# Mutations in a nanobody modelled against the TAF4B TAFH domain

The target was the TAFH domain of mouse transcription initiation factor TFIID subunit 4B: ENVKKCKNFLSMLIKLACSGSQSPEMGQNVKRLVEQLLDAEIEAEEFTRKLYIELKSAPQPHLVPFLKKSVVALRQLLPNSQSFIENCVKEVSGDVVI

The starting nanobody was: EVQLVESGGGVVQPGRSLRLSCAASGFTYFLSIDHWVRQAPGKGLEWIGNIFNNGNINYNPSLKSLVTISRDDSTNTLYLQMNSLRAEDTAIYYCARETLLFGPDFPTFSDYWGKGTLVTVSS

The two are predicted to dock like this:
Amino acid sequence: ENVKKCKNFLSMLIKLACSGSQSPEMGQNVKRLVEQLLDAEIEAEEFTRKLYIELKSAPQPHLVPFLKKSVVALRQLLPNSQSFIENCVKEVSGDVVI
Amino acid sequence: EVQLVESGGGVVQPGRSLRLSCAASGFTYFLSIDHWVRQAPGKGLEWIGNIFNNGNINYNPSLKSLVTISRDDSTNTLYLQMNSLRAEDTAIYYCARETLLFGPDFPTFSDYWGKGTLVTVSS
């Protein structure tokens, strides 16, 4: 439930951030933030603060509580953060929008 | 209620320019990708280009010289500028939004489409 939703959220976030051809820095920065979150180097509040800056997004009041509920369990399911991120990037190269 | 509404279509002569608008309302979004897509009579959908919420823009390479995508964040309006219009540019033009939304329930990924605006390029 929440763990699957968290996995899908992070996967979609990476796929969408990496779709643009003009700004590889955004995709790389988002991947780094997701890796840090999955490796427990940062927690939900710092992750979301940096993410809002990178995406130029308004704060989303439900995001931090959602991540706090789900990310600890997700870390246990995805012990290899690099494999998760690499799979998300592979799916971007197969995107219907070219 | 979430809505995308295109406007600005009509009949124009070849060689003229036209700017289409897509007004978005009812959205609270975290990450979005806005697209322009067209469908000529009897043809499939043709992707024109997109713009991310951070302002990054991508174009269909075959149309890149003819179109410009922009967005006014203060009015939440997406634009498509088309120049040097030709008869083959006759189509219904749609805007579409891929979104990752956060509401009170949980994050939701959704695609939204407008109803389209007809552009006819005719002498």

The site was largely helical, with target Phe9, Met12, Leu16, Leu51, Tyr52, Leu55, His62, Leu63 and Phe66 providing a mostly hydrophobic surface. Target loops added Gly20–Ser23, Lys56–Gln60 and Val96–Ile98.

All structures and mutational effects were inferred from computer predictions, not measured. Each mutant was made from, and compared with, the best design so far, called the parent sequence. Numbering is sequential along each chain, not by an antibody scheme.

## Leu31→Val, Asn53→Trp, Asn54→Lys and Phe109→Val

These mutations spanned all three CDRs. The starting nanobody could not be placed reliably on the target, so the original contacts were unknown. The combination was predicted to be neutral. Its placement was also uncertain, and opposing effects could have cancelled.

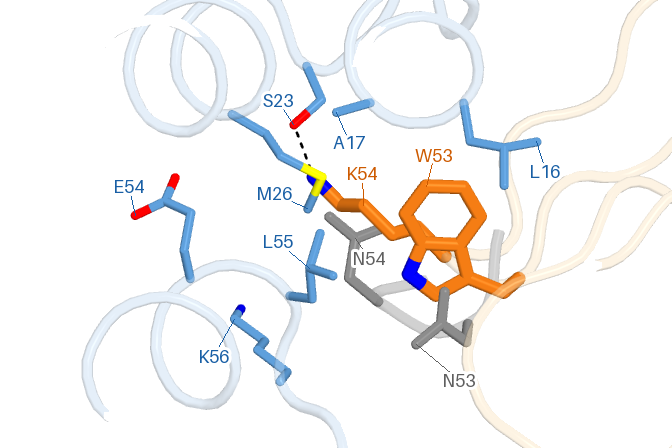
Asn54→Lys and Asn53→Trp (old side chains gray, new orange), with target residues including Glu54, Leu55 and Lys56 (blue). Dashes in these pictures mark polar contacts in a single prediction; the description keeps to bonds found in a majority of the models.

## Ile57→Leu

This mutation moved a side-chain branch in CDR2, at a residue with no assignable partners. The predicted effect was probably negative. No dependable pose emerged to explain it.

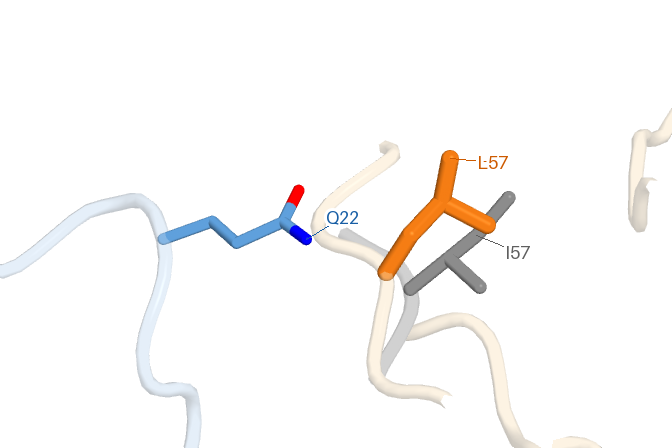
Ile57→Leu, with target Gln22.

## Asn50→Leu

Binder Asn50, another CDR2 residue with unknown contacts, exchanged its amide for a hydrocarbon of similar size. By the model, the mutant was less likely to bind. Its orientation remained unresolved, as did the cause.

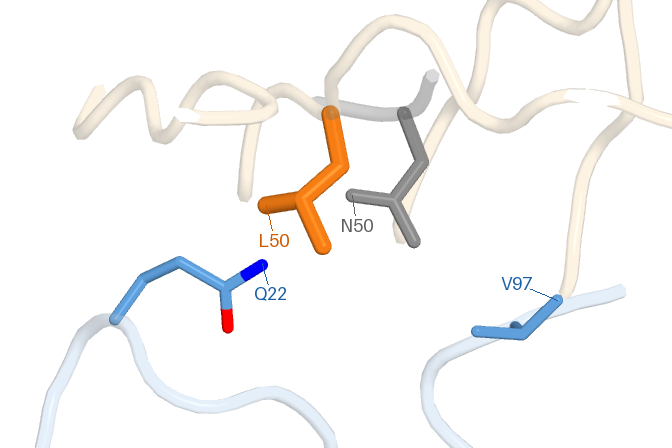
Asn50→Leu, with target Gln22 and Val97.

## Phe102→Val

In CDR3, an aromatic ring with no assignable contacts gave way to a small branched side chain. The modelled interface improved, and this mutant became the parent sequence. The nanobody now adopted a well-defined pose, with its Val102 against target Gln60, His62 and Leu63. Phenylalanine may have been too bulky there, whereas valine offered a hydrophobic surface that fitted.

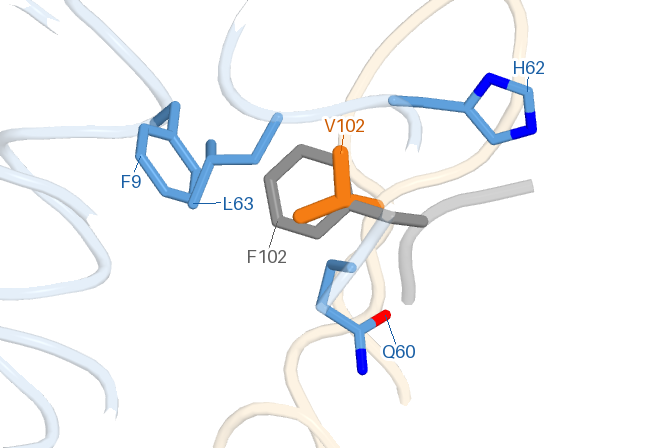
Phe102→Val, with target Phe9, Gln60, His62 and Leu63.

## Asn53→Gln, Val102→Ile, Phe106→Gly and Phe109→Leu

Binder Asn53 hydrogen-bonded to the backbone of target Leu55, and binder Val102 sat as just described. In CDR3, Phe106 touched target Lys5, and Phe109 covered target Met12 and Leu16. Together, the mutations were predicted to be neutral.

The glutamine kept the hydrogen bond, and the isoleucine additionally reached target Phe9. The glycine only grazed target Phe66, while the leucine retained just target Met12. Elsewhere, binder His35 and Trp47 gained contacts while Phe30 and Asn58 lost some, so gains and losses may have balanced.

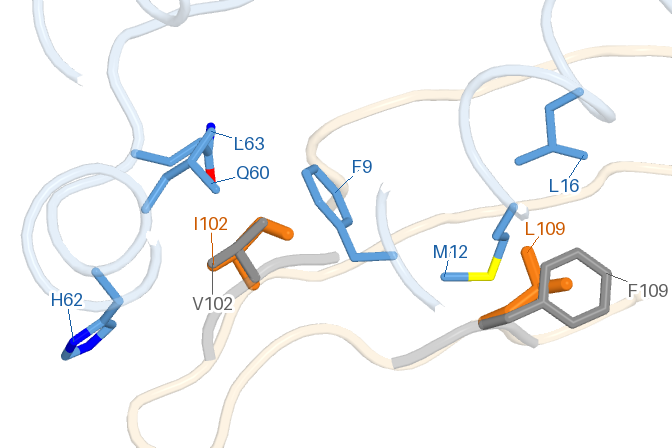
Val102→Ile and Phe109→Leu, with target Phe9, Met12, Leu16 and Leu63.

## Asn53→Pro

Proline replaced the CDR2 amide that bonded to the backbone of target Leu55. The mutation was predicted to be deleterious, and the pose became uncertain. Proline cannot donate a hydrogen bond and restricts the backbone, either of which could have unsettled this loop.

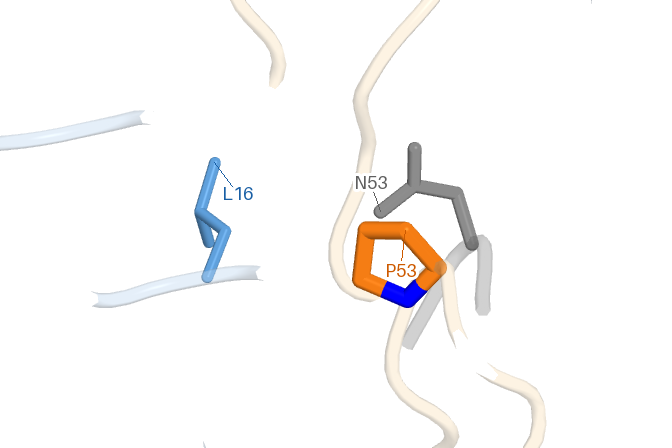
Asn53→Pro, with target Leu16 and the old binder superposed on the new pose.

## Phe30→Asn, Leu31→Met, Asn58→Leu and Val102→Asp

Binder Phe30 lay among target Phe9, Leu51, Tyr52, Leu55, Gln60 and Leu63, and its neighbour Leu31 met target Leu16 and Leu55. Binder Asn58 touched target Gly20 and bonded to the backbone of target Gln22, while binder Val102 adjoined target Gln60, His62 and Leu63.

The modelled interface deteriorated sharply, leaving no reliable pose. An amide and a charge would be costly to bury at hydrophobic positions, and leucine cannot form a side-chain hydrogen bond, but the blame could not be apportioned.

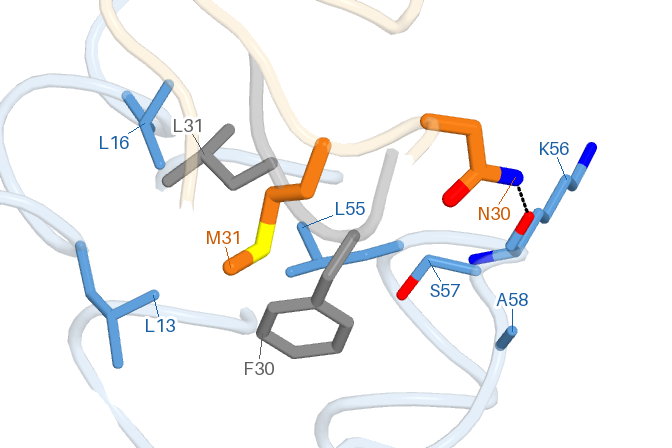
Phe30→Asn and Leu31→Met, with target Leu13, Leu16 and Leu55 and the old binder superposed on the new pose.

## Pro104→Ser

Pro104 in CDR3 rested against target His62. With serine there, the predicted effect was strongly negative, and the nanobody lost its defined placement. A small polar residue may have supplied neither the ring's packing surface nor its restraint on the loop.

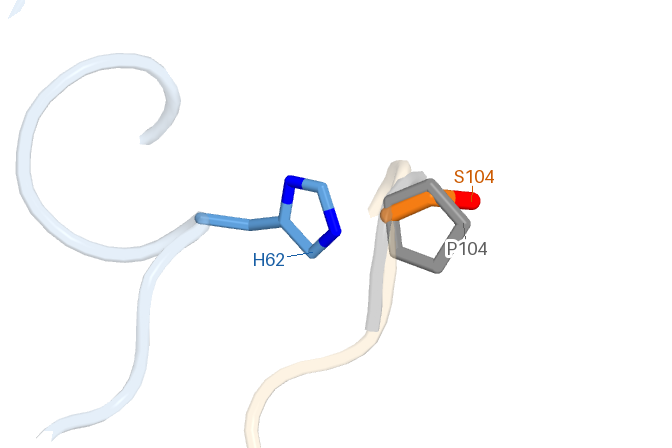
Pro104→Ser, with target His62.

## Tyr29→Asn, Phe30→Gln, Leu100→Ile and Pro107→Leu

In CDR1, Tyr29 brushed target Ser57, Ala58 and Gln60, and Phe30 occupied its hydrophobic cluster. In CDR3, Leu100 met target Phe9, Leu13 and Leu16, and Pro107 met target Phe9 and Phe66. This mutant was far less likely to bind, by the model, and its contacts could not be assigned. A polar residue at binder position 30 was again a suspect, though only one of four.

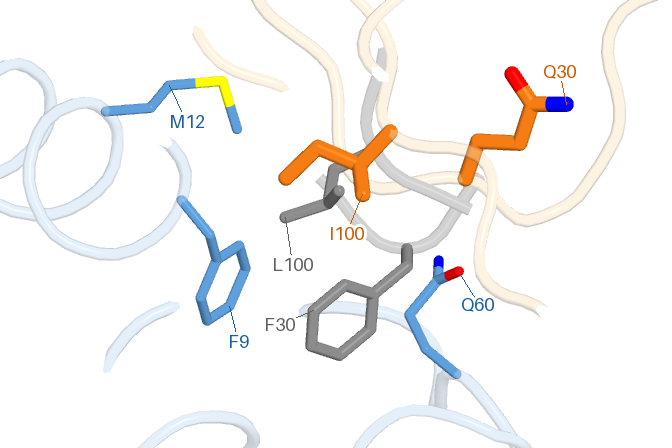
Phe30→Gln and Leu100→Ile, with target Phe9, Met12 and Gln60 and the old binder superposed on the new pose.

## Pro107→Ala

Alanine replaced the CDR3 proline lying against target Phe9 and Phe66. The modelled interface was about as good as before. Alanine kept both partners, and binder Val102 now reached them too, although binder Phe52 and Phe106 each lost a contact. A small nonpolar side chain apparently sufficed.

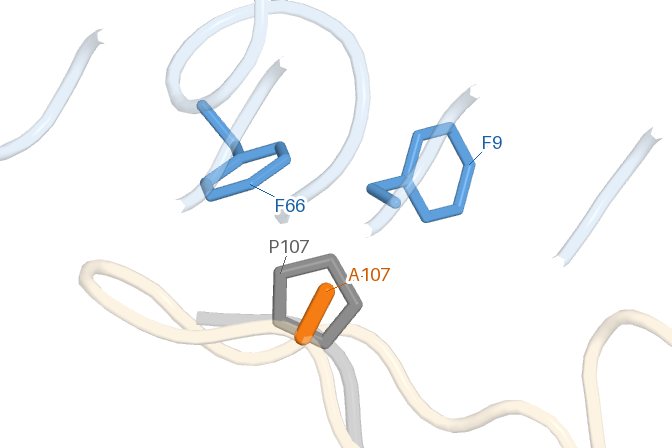
Pro107→Ala, with target Phe9 and Phe66.

## Phe30→His, Asn58→Tyr, Gly103→Tyr and Pro104→Asn

Binder Phe30 filled the cluster around target Leu55, and binder Asn58 engaged target Gly20 and Gln22. In CDR3, Gly103 skimmed target His62, on which Pro104 rested. The set was predicted to be highly deleterious, with no trustworthy pose. Greater polarity at binder positions 30 and 104, or crowding by the tyrosines, could have been responsible.

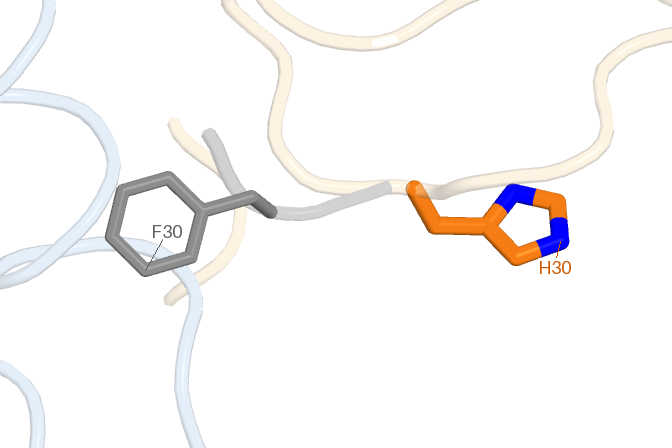
Phe30→His, with the old binder superposed on the new pose.

## Tyr59→His

Tyr59 in CDR2 hydrogen-bonded to target Gln22 through its own backbone. The predicted effect of histidine was negative, and the placement became unreliable. Histidine has the same backbone groups, so that contact did not explain the result.

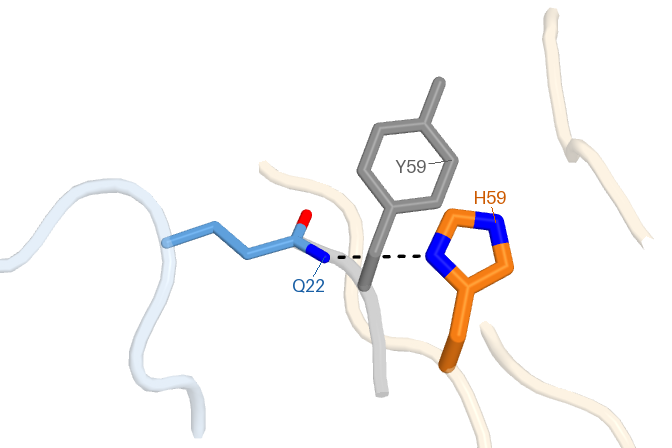
Tyr59→His, with target Gln22.

## Pro104→Met

A long, flexible side chain replaced the binder proline beside target His62. The mutation was predicted to be deleterious, though with some doubt. Methionine kept that contact, while binder Phe52 shifted from target Leu16 to Ser19 and CDR1 gained some packing. Retaining the histidine contact may explain why it fared better than serine.

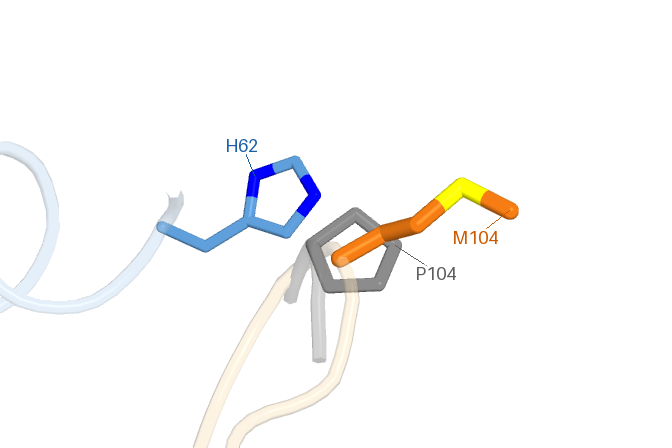
Pro104→Met, with target His62.

## Phe30→Leu, Ser32→Glu, Phe106→Gly and Phe109→Leu

Binder Phe30 sat in its hydrophobic cluster, and nearby Ser32 had no persistent partner. In CDR3, Phe106 touched target Lys5, and Phe109 touched target Met12 and Leu16. The modelled interface improved greatly, and all four mutations entered the parent sequence.

Binder Leu30 kept all the ring's partners except target Leu63, and its backbone bonded to target Ser57. The glutamate made no steady contact, the glycine grazed target Phe66, and binder Leu109 retained target Met12. New hydrogen bonds joined the backbones of binder Tyr29, Val102 and Asp105 to target Ala58, Gln60 and Lys5, respectively.

Smaller side chains may have let the loops settle closer. The mutations at 106 and 109 had also appeared in a neutral mutant, but in different company, so no single change could be credited.

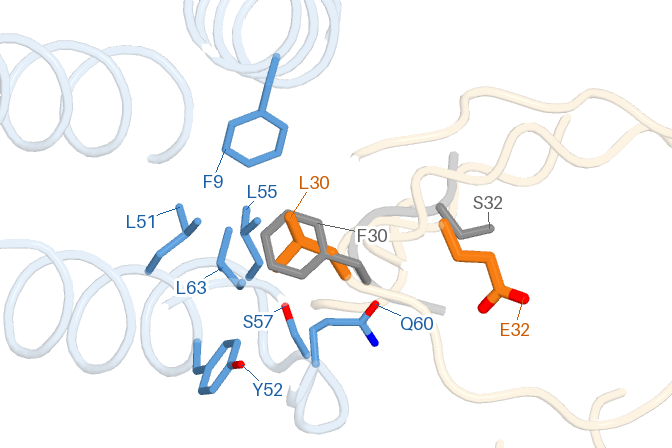
Phe30→Leu and Ser32→Glu, with target Phe9, Leu51, Tyr52, Leu55 and Ser57.

## Pro104→Gln

In the new parent sequence, Pro104 still lay against target His62. Glutamine was predicted to be neutral. It preserved that contact, while binder Tyr29 lost its hydrogen bond and packing shifted along the target's C-terminal tail. Proline thus seemed dispensable in this background, perhaps because glutamine was long enough to cover the histidine.

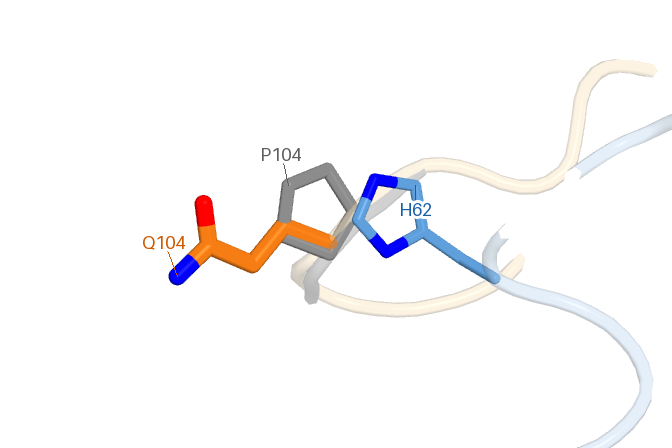
Pro104→Gln, with target His62.

## Glu98→Val

Binder Glu98, at the base of CDR3, leaned on target Ile98. Valine was predicted to be slightly beneficial and was carried forward. It made only glancing contact with target Val97 and Ile98; binder Tyr29 lost its bond to target Ala58, and binder Pro107 lost contact with target Met12. The contacts did not explain the gain, although removing a charge beside a hydrophobic tail may have helped.

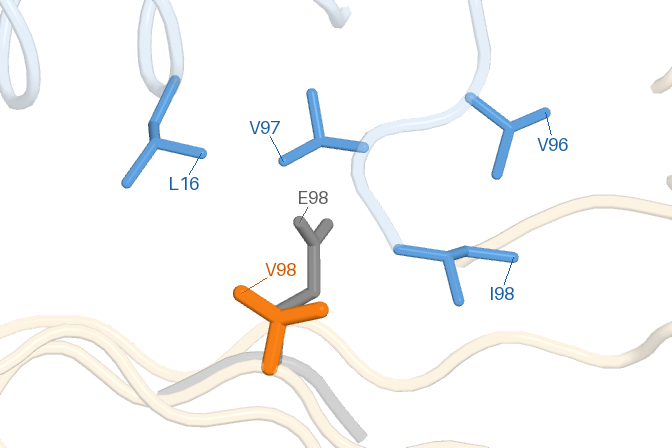
Glu98→Val, with target Leu16, Val96, Val97 and Ile98.

## What the predictions favoured

The best design combined Phe30→Leu, Ser32→Glu, Glu98→Val, Phe102→Val, Phe106→Gly and Phe109→Leu. By the model, it had a well-defined interface and was far more likely to bind than the start.

Its sequence was: EVQLVESGGGVVQPGRSLRLSCAASGFTYLLEIDHWVRQAPGKGLEWIGNIFNNGNINYNPSLKSLVTISRDDSTNTLYLQMNSLRAEDTAIYYCARVTLLVGPDGPTLSDYWGKGTLVTVSS

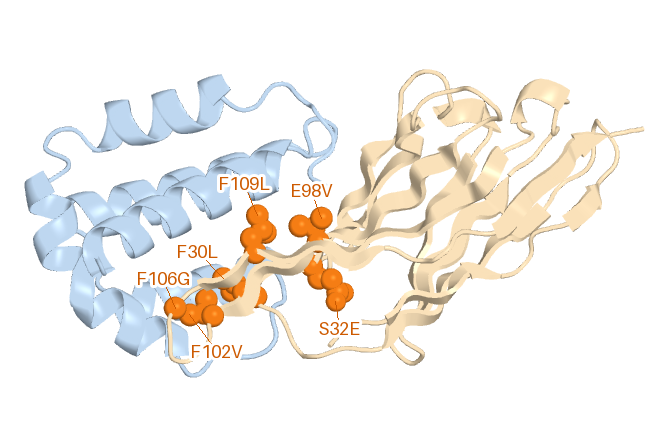
The final complex, with the target pale blue, the binder pale orange and side chains differing from the start as orange spheres.

The predictions favoured moderately sized hydrophobic side chains against the target helices. Binder Leu30 and Val102 shared target Phe9, supported by binder Leu31, Leu100 and Leu109, with proline or alanine serving at 107. Around this core, CDR2 asparagines 53, 54 and 58 bonded to the target backbone, and binder His35, Asp111 and Trp113 met target Ile98. Binder position 104 suited a residue that covered target His62: proline or, in the later background, glutamine.

In the binder, the predictions argued against phenylalanine at 102, serine at 104, proline at 53, leucine at 50 and histidine at 59. They also disfavoured polar residues at 30 and aspartate at 102, although those appeared only alongside other mutations.